Mutational analysis of a minibinder against acylphosphatase

The target was an acylphosphatase from Bacteria division CPR2, with the sequence: MVKRLHLLVKGDVRGVFYRHHASKKARDLKLTGRIRNEANGDVSISVEGESDALKDFVDWAWEGSPMAEVADVDTTESEAISEFEDFQII

The starting binder had the sequence: SEREKILKKIEKLLKKFEKQLKKAEKNLSRDTIDDVMDAMEDLMIELKKVDEEISKEARKIVEDFEEARSNDDDKLEVLKEYYKKIKKLVEDLQ

Modelled complex:
């Protein structure tokens, strides 16, 4: 089943290659989407794909990149709308 | 000493970073840019072990890089600037 998730990642996640690793993980899981650094230091992610792959991606998002210290991942599910053709860092 | 072992590893990682930059200059792609970024990260991990203030400076440089990202040509030029700054920080460890 294909779903869409919106993640808001909080913690010490800037300057630690968080978005770089997220992009690699998403491609490995065959997920599409978009990841953005927010002005307040949070990282926001929109991601679409298979439900099992999305679960694995959320698990990764809590772990983060090697130097990241993730404090919280707020996840919201919505209908998949096939918005993305790949996974992009913006 | 433990510090000396880490400094030797940092020197090897800095050389790897330079090699990956040269590879990306010859064949610019998502994969070669990712390889450069991986080399940067390996170096950052080791810098944190030996000097907190230098690690914070390197991390700020990475943060600036992450905010300035654009097309692939711009990414490579920014990574070259990052290499120069990190190399100088590594020399300060000597």
């Amino acid at each position: 089943m294909v779903k869409r998730l919106h993640l808001l990642v909080k913690g010490d996640v800037r300057g630690v290659f968080y978005r770089h690793h997220a992009s690699k993980k998403a491609r490995d899981l065959k997920l599409t989407g978009r990841i953005r650094n927010e002005a307040n230091g949070d990282v926001s992610i929109s991601v679409e794909g298979e439900s099992d792959a999305l679960k694995d991606f959320v698990d990764w998002a809590w772990e983060g990149s090697p130097m990241a210290e993730v404090a919280d991942v707020d996840t919201t599910e919505s209908e998949a709308i096939s918005e993305f053709e790949d996974f992009q860092i913006i | 000493s433990e510090r000396e072992k880490i400094l030797k590893k940092i020197e090897k990682l800095l050389k790897k970073f330079e090699k990956q930059l040269k590879k990306a200059e010859k064949n610019l792609s998502r994969d070669t840019i990712d390889d450069v970024m991986d080399a940067m990260e390996d170096l950052m991990i080791e810098l944190k072990k030996v000097d907190e203030e230098i690690s914070k400076e390197a991390r700020k440089i990475v943060e600036d890089f992450e905010e300035a990202r654009s097309n692939d040509d711009d990414k490579l030029e920014v990574l070259k600037e990052y290499y120069k700054k990190i190399k100088k920080l590594v020399e300060d460890l000597q």

All structures and effects on binding were predicted computationally rather than measured.

According to the structural model, Glu63Ile increased binding to the target. Glu63, on the binder's third helix, had formed a salt bridge with the target's loop residue Arg14. Isoleucine gave up that bridge but rested against both Arg14 and Gly15, suggesting that nonpolar coverage of this loop was worth more than the charge pair. The mutation was retained.

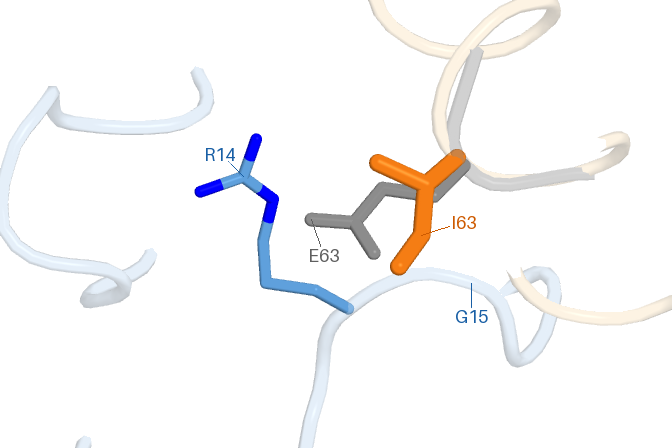
Glu63Ile beside target Arg14 and Gly15, with the old side chain in gray, the new one in orange and target residues in blue. The close-ups each come from a single predicted structure, whose polar contacts are dashed; the text follows the consensus of the predictions, so the two can differ.

With Met37Ser/Asp38Arg/Glu66Asp, predicted binding fell sharply. In the second helix, Ser37 touched target Phe17 where methionine had touched His20. Asp38 had hydrogen-bonded to target His20 and paired with Lys24, whereas arginine placed a like charge near that lysine. In the third helix, the shorter Asp66 lost the glutamate's hydrogen bonds to the backbone of target Gly15 and Phe17. Any of these changes could have contributed.

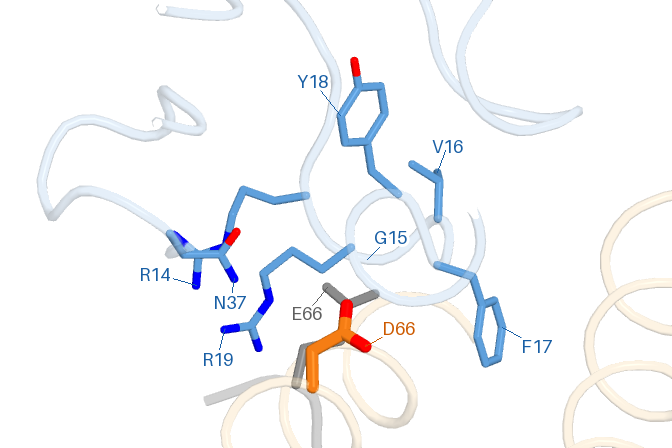
Glu66Asp with target residues Arg14 to Arg19 and Asn37.

The Ile63Ser mutant was predicted to engage the target less strongly than the best design so far. Serine only grazed target Arg14 and Gly15, which supported the idea that this position needed enough bulk to cover the loop.

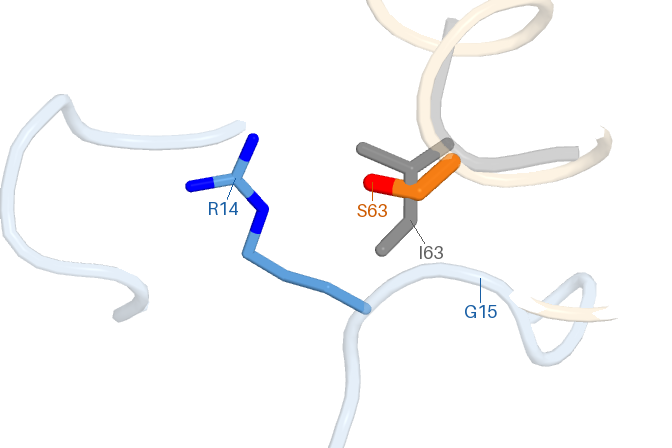
Ile63Ser with target Arg14 and Gly15.

Glu41Val/Arg59His/Ile63Asn greatly weakened modelled binding. Val41, in the second helix, stayed against target Phe17, His21 and Pro66 but lacked the glutamate's hydrogen bond to His21. His59, in the third, lost arginine's salt bridge to target Asp12 and its hydrogen bond to the Arg14 backbone, while Asn63 scarcely reached the loop. Their separate costs could not be resolved.

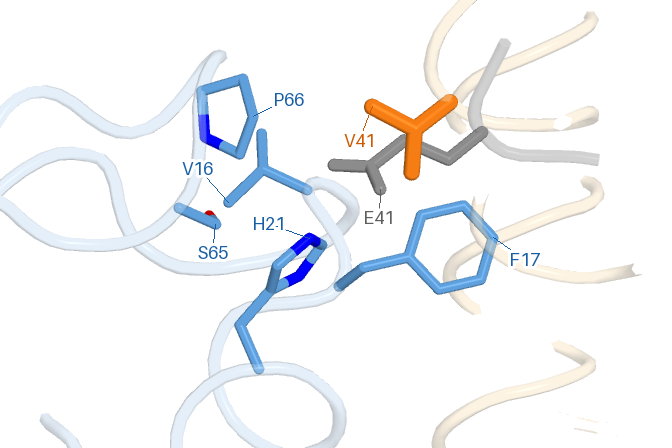
Glu41Val with target Phe17, His21 and Pro66.

In the model, Arg59Lys left binding essentially unaffected. Lysine kept the salt bridge with target Asp12 and the contact with Gly15, so the lost hydrogen bond to the Arg14 backbone appeared dispensable. The best design so far kept its arginine.

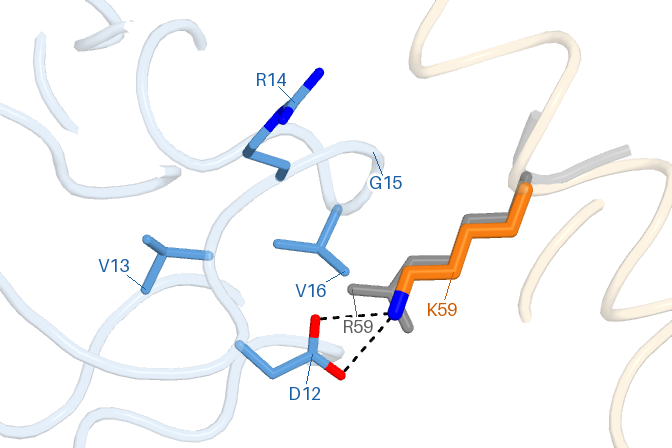
Arg59Lys with target residues Asp12 to Val16.

With Lys48Arg, computed binding went up. Lys48, in the second helix, had hardly reached the target's loop residue Met67. Arginine lay against it, perhaps helped by its longer reach and flat guanidinium group, although binder Arg59 lost contact with target Gly15. This mutation was carried forward alongside Ile63.

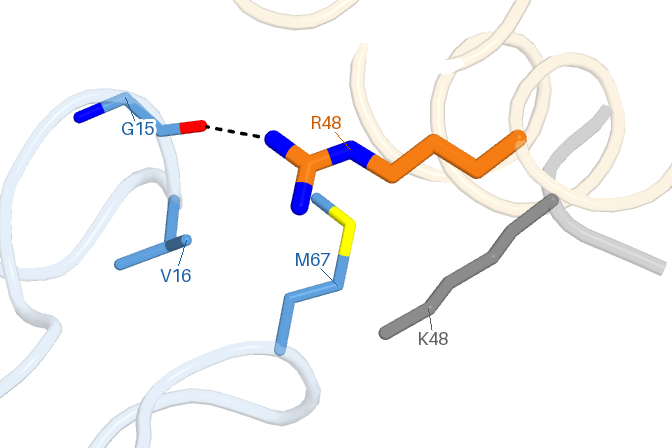
Lys48Arg with target Gly15, Val16 and Met67.

The Met37Lys mutant was expected to bind far less strongly than the best design so far. Lysine touched target Phe17 and His20 just as methionine had, so the contacts alone did not explain the loss. A plausible cause was the cost of partly burying a charge between these rings.

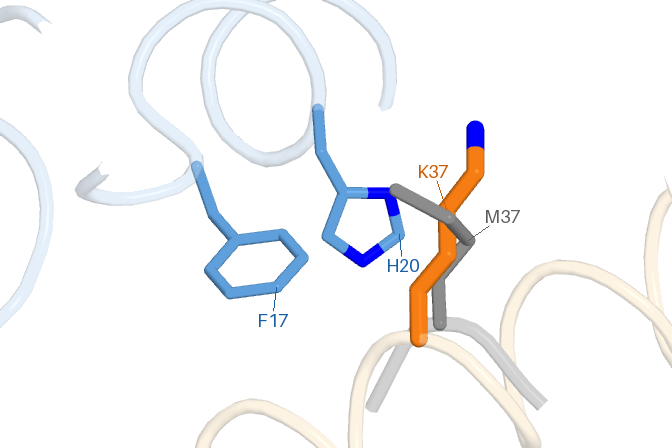
Met37Lys with target Phe17 and His20.

Met37Lys/Arg59Lys/Ser70Tyr weakened predicted binding. Lys37 now touched target His20 but not Phe17, and Lys59 maintained the bridge to Asp12. Ser70, in the third helix, had hydrogen-bonded to target Arg19, whereas tyrosine found no stable contact. Given its effect alone, Lys37 was the likeliest liability.

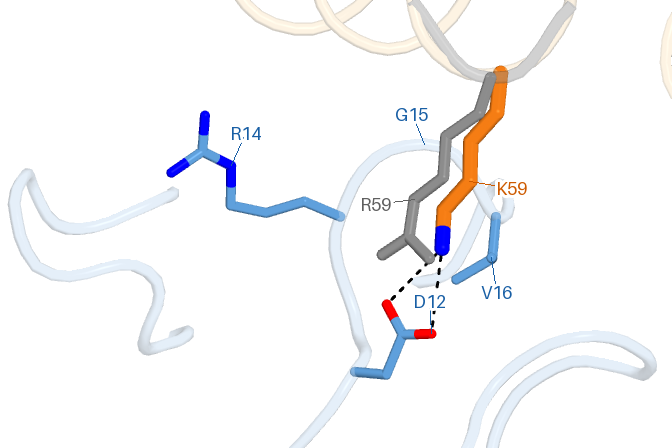
Arg59Lys with target Asp12, Arg14, Gly15 and Val16.

According to the model, Arg59Lys/Arg69Ile/Ser70Tyr increased binding. Lys59 again paired with target Asp12. Arg69 had only brushed the target's strand residue Ile89, and isoleucine had no lasting contact. This time Tyr70 lay against target Arg19 and Ile89, replacing serine's hydrogen bond with a broad aromatic surface. That may have outweighed contacts lost elsewhere, including one between binder Glu66 and Arg19, but the tyrosine was not tested alone. All three mutations were kept.

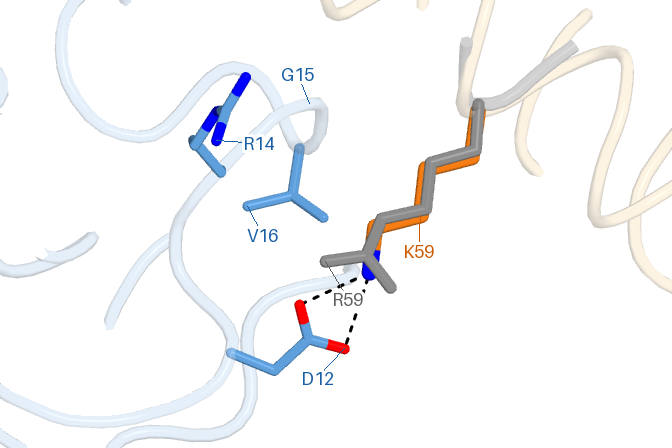
Arg59Lys with target Asp12 and the loop from Arg14 to Val16.

Predicted binding went down with Met37Tyr. Tyrosine retained contact with target His20 but lost Phe17, suggesting that a rigid ring fitted this site less well than the flexible methionine.

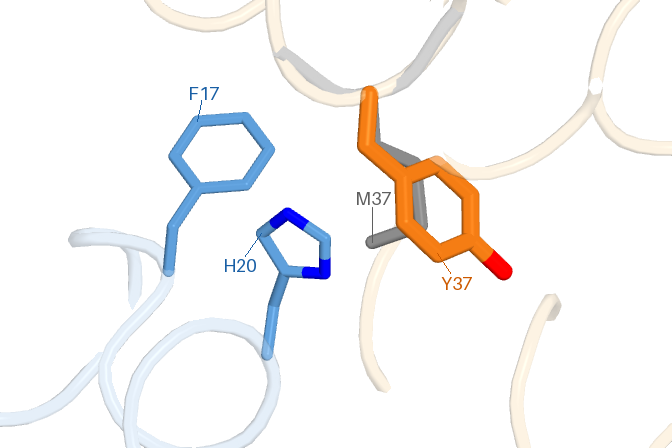
Met37Tyr with target Phe17 and His20.

The Asp34Glu/Ile45Leu/Phe65His mutant engaged the target less strongly in the model than the best design so far. In the second helix, Glu34 remained against target His20 and added a salt bridge to Arg27, while Leu45 preserved the contact with Met67. In the third, His65 lost phenylalanine's marginal contact with target Phe17. Binder Glu41 also lost touch with Pro66, and Glu66 lost its hydrogen bond to the Phe17 backbone, changes that may have outweighed the new bridge.

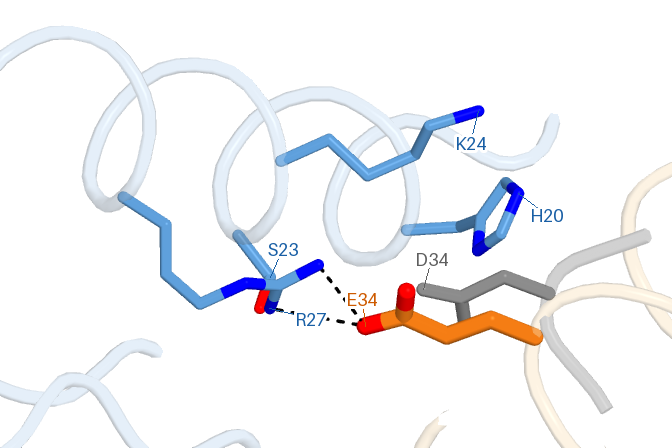
Asp34Glu with target His20, Ser23, Lys24 and Arg27.

Glu41Met weakened computed binding. Methionine covered target Phe17, His21 and Pro66 as glutamate had, but the hydrogen bond to His21 disappeared. Filling the space was apparently not sufficient without the polar partner.

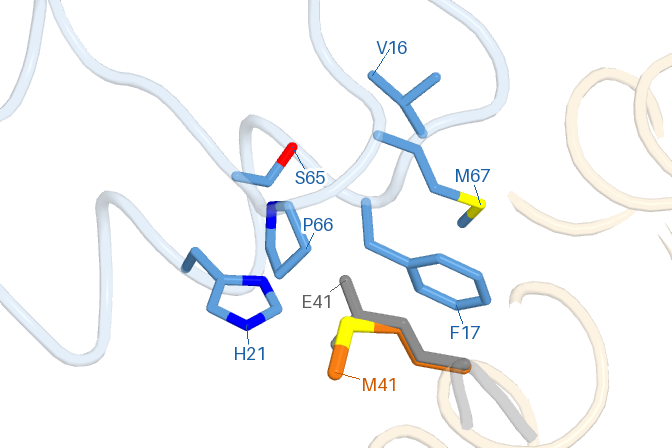
Glu41Met with target Phe17, His21, Pro66 and Met67.

According to the structural model, Val62Ser left binding about the same. Valine, in the third helix, had touched target Gly15 and Phe17, while serine reached only Gly15. Binder Phe65 gained contact with Phe17, possibly compensating. The mutation was not adopted.

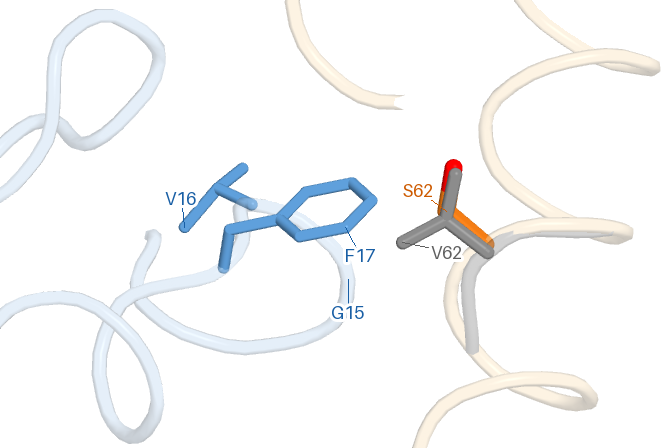
Val62Ser with target Gly15, Val16 and Phe17.

With Arg30Tyr/Met37Thr/Ile63Tyr, predicted binding dropped steeply. Arg30, in the second helix, had rested against target Arg27 despite their like charges and formed a salt bridge with Asp86; tyrosine kept neither interaction. Thr37 still touched target Phe17 and His20, and Tyr63 covered Arg14 and Gly15 while adding a hydrogen bond to Arg14. The loss at position 30 was the most visible, but the smaller residue at 37 or the larger one at 63 could also have mattered.

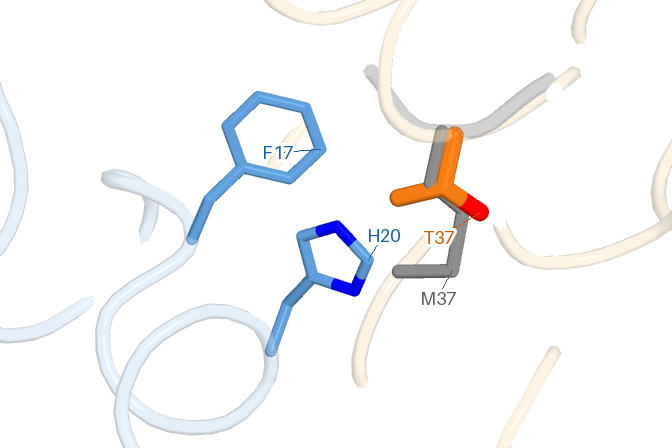
Met37Thr with target Phe17 and His20.

The Met37Val/Glu66Val/Tyr70Lys mutant was predicted to bind far less strongly than the best design so far. The model could not place it reliably on the target, so its contacts could not be interpreted. Chemically, Val66 could not reproduce glutamate's hydrogen bonds to the target backbone, Val37 shortened the side chain facing Phe17 and His20, and Lys70 might have brought a positive charge near Arg19.

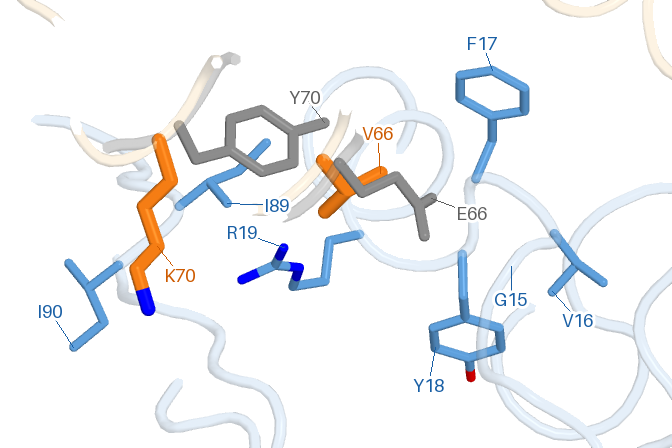
Glu66Val/Tyr70Lys with target residues Gly15 to Arg19, Ile89 and Ile90.

Arg30Phe/Ile45Val/Glu66Pro severely weakened predicted binding. Again, no trustworthy bound arrangement emerged. The mutations removed the partner of target Asp86, trimmed the side chain facing Met67 and eliminated the carboxylate that held the loop backbone. Proline may also have distorted the binder's third helix.

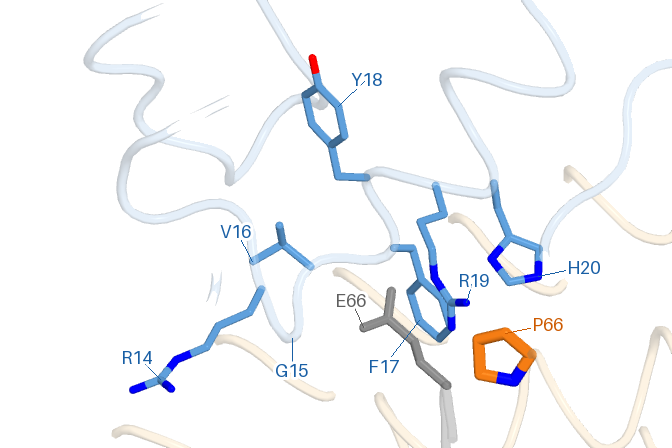
Glu66Pro with target residues Arg14 to His20.

In the model, Glu41Leu greatly decreased binding. Like methionine, leucine stayed against target Phe17, His21 and Pro66 without hydrogen-bonding to His21, reinforcing the apparent value of that bond. The contacts did not reveal why leucine fared worse than methionine.

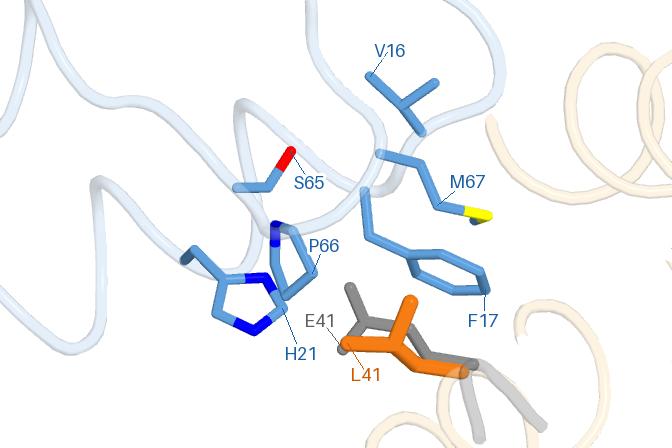
Glu41Leu with target Phe17, His21, Pro66 and Met67.

Computed binding declined with Lys59Arg/Ile63Lys/Tyr70Ser. Arg59 kept the bridge to target Asp12 and recovered its hydrogen bond to the Arg14 backbone. Lys63 still covered Arg14 and Gly15, but with a positive charge beside the arginine, and Ser70 scarcely reached Arg19 and Ile89. Since exchanging arginine and lysine at 59 had earlier been neutral, positions 63 and 70 were the likelier causes.

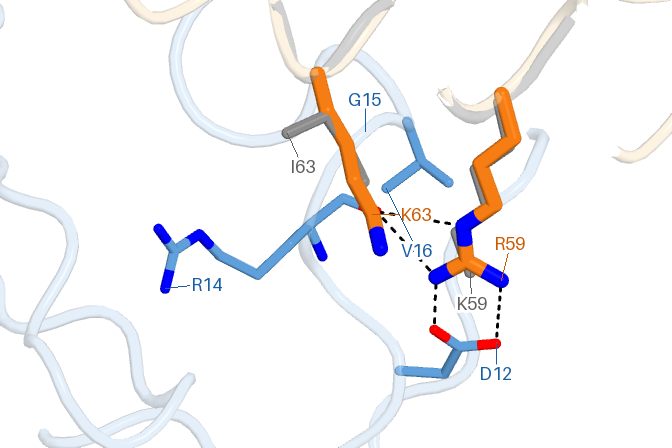
Lys59Arg/Ile63Lys with target Asp12, Arg14, Gly15 and Val16.

The Arg48Lys mutant was expected to bind about as strongly as the best design so far. Arginine had lain against target Met67 and hydrogen-bonded to its backbone, whereas lysine made only glancing contact. The contacts did not explain why this reversal cost so little, and arginine's earlier advantage may have depended on the surrounding sequence. Arg48 was left in place.

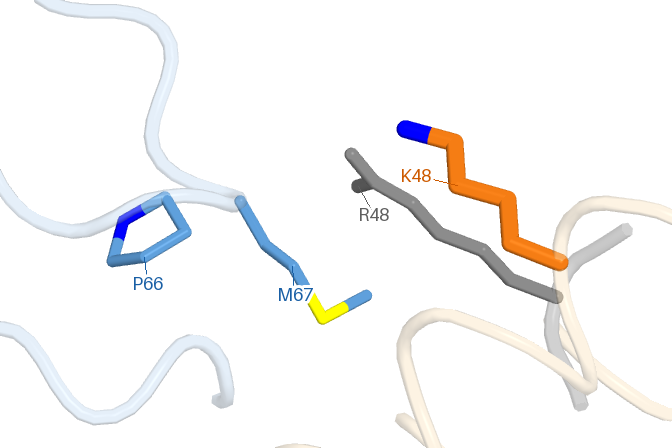
Arg48Lys with target Pro66 and Met67.

The best design overall carried Lys48Arg/Arg59Lys/Glu63Ile/Arg69Ile/Ser70Tyr. It had a confidently modelled interface and was predicted to bind far better than the starting design. Its sequence was: SEREKILKKIEKLLKKFEKQLKKAEKNLSRDTIDDVMDAMEDLMIELRKVDEEISKEAKKIVIDFEEAIYNDDDKLEVLKEYYKKIKKLVEDLQ

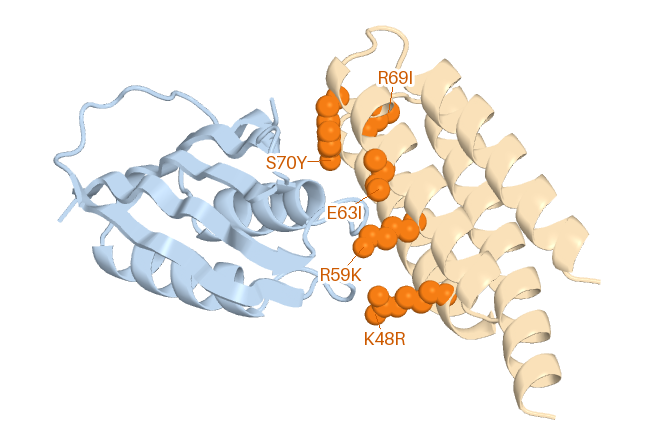
The final complex, with the target in pale blue, the binder in pale orange and side chains differing from the start as orange spheres.

Taken together, the predictions favored a binder that surrounded target Phe17 and its neighboring histidines while holding the adjacent loop. The clearest preferences were for a flexible, uncharged methionine at binder position 37, against Phe17 and His20, and for glutamate at 41, hydrogen-bonded to His21. Isoleucine was favored at 63, over Arg14 and Gly15. Mutants with several changes also suggested keeping Glu66 for the loop backbone, Asp38 for His20 and Lys24, Arg30 for Asp86 and Tyr70 for Arg19 and Ile89. Either lysine or arginine at 59 served target Asp12, arginine at 48 offered a context-dependent gain at Met67, and position 62 tolerated serine.

The predictions disfavored lysine or tyrosine at 37, nonpolar replacements at 41 and serine at 63. With less certainty, they also argued against shortening Glu66 or replacing it with valine or proline, and against placing positive charges beside target Lys24, Arg14 or Arg19.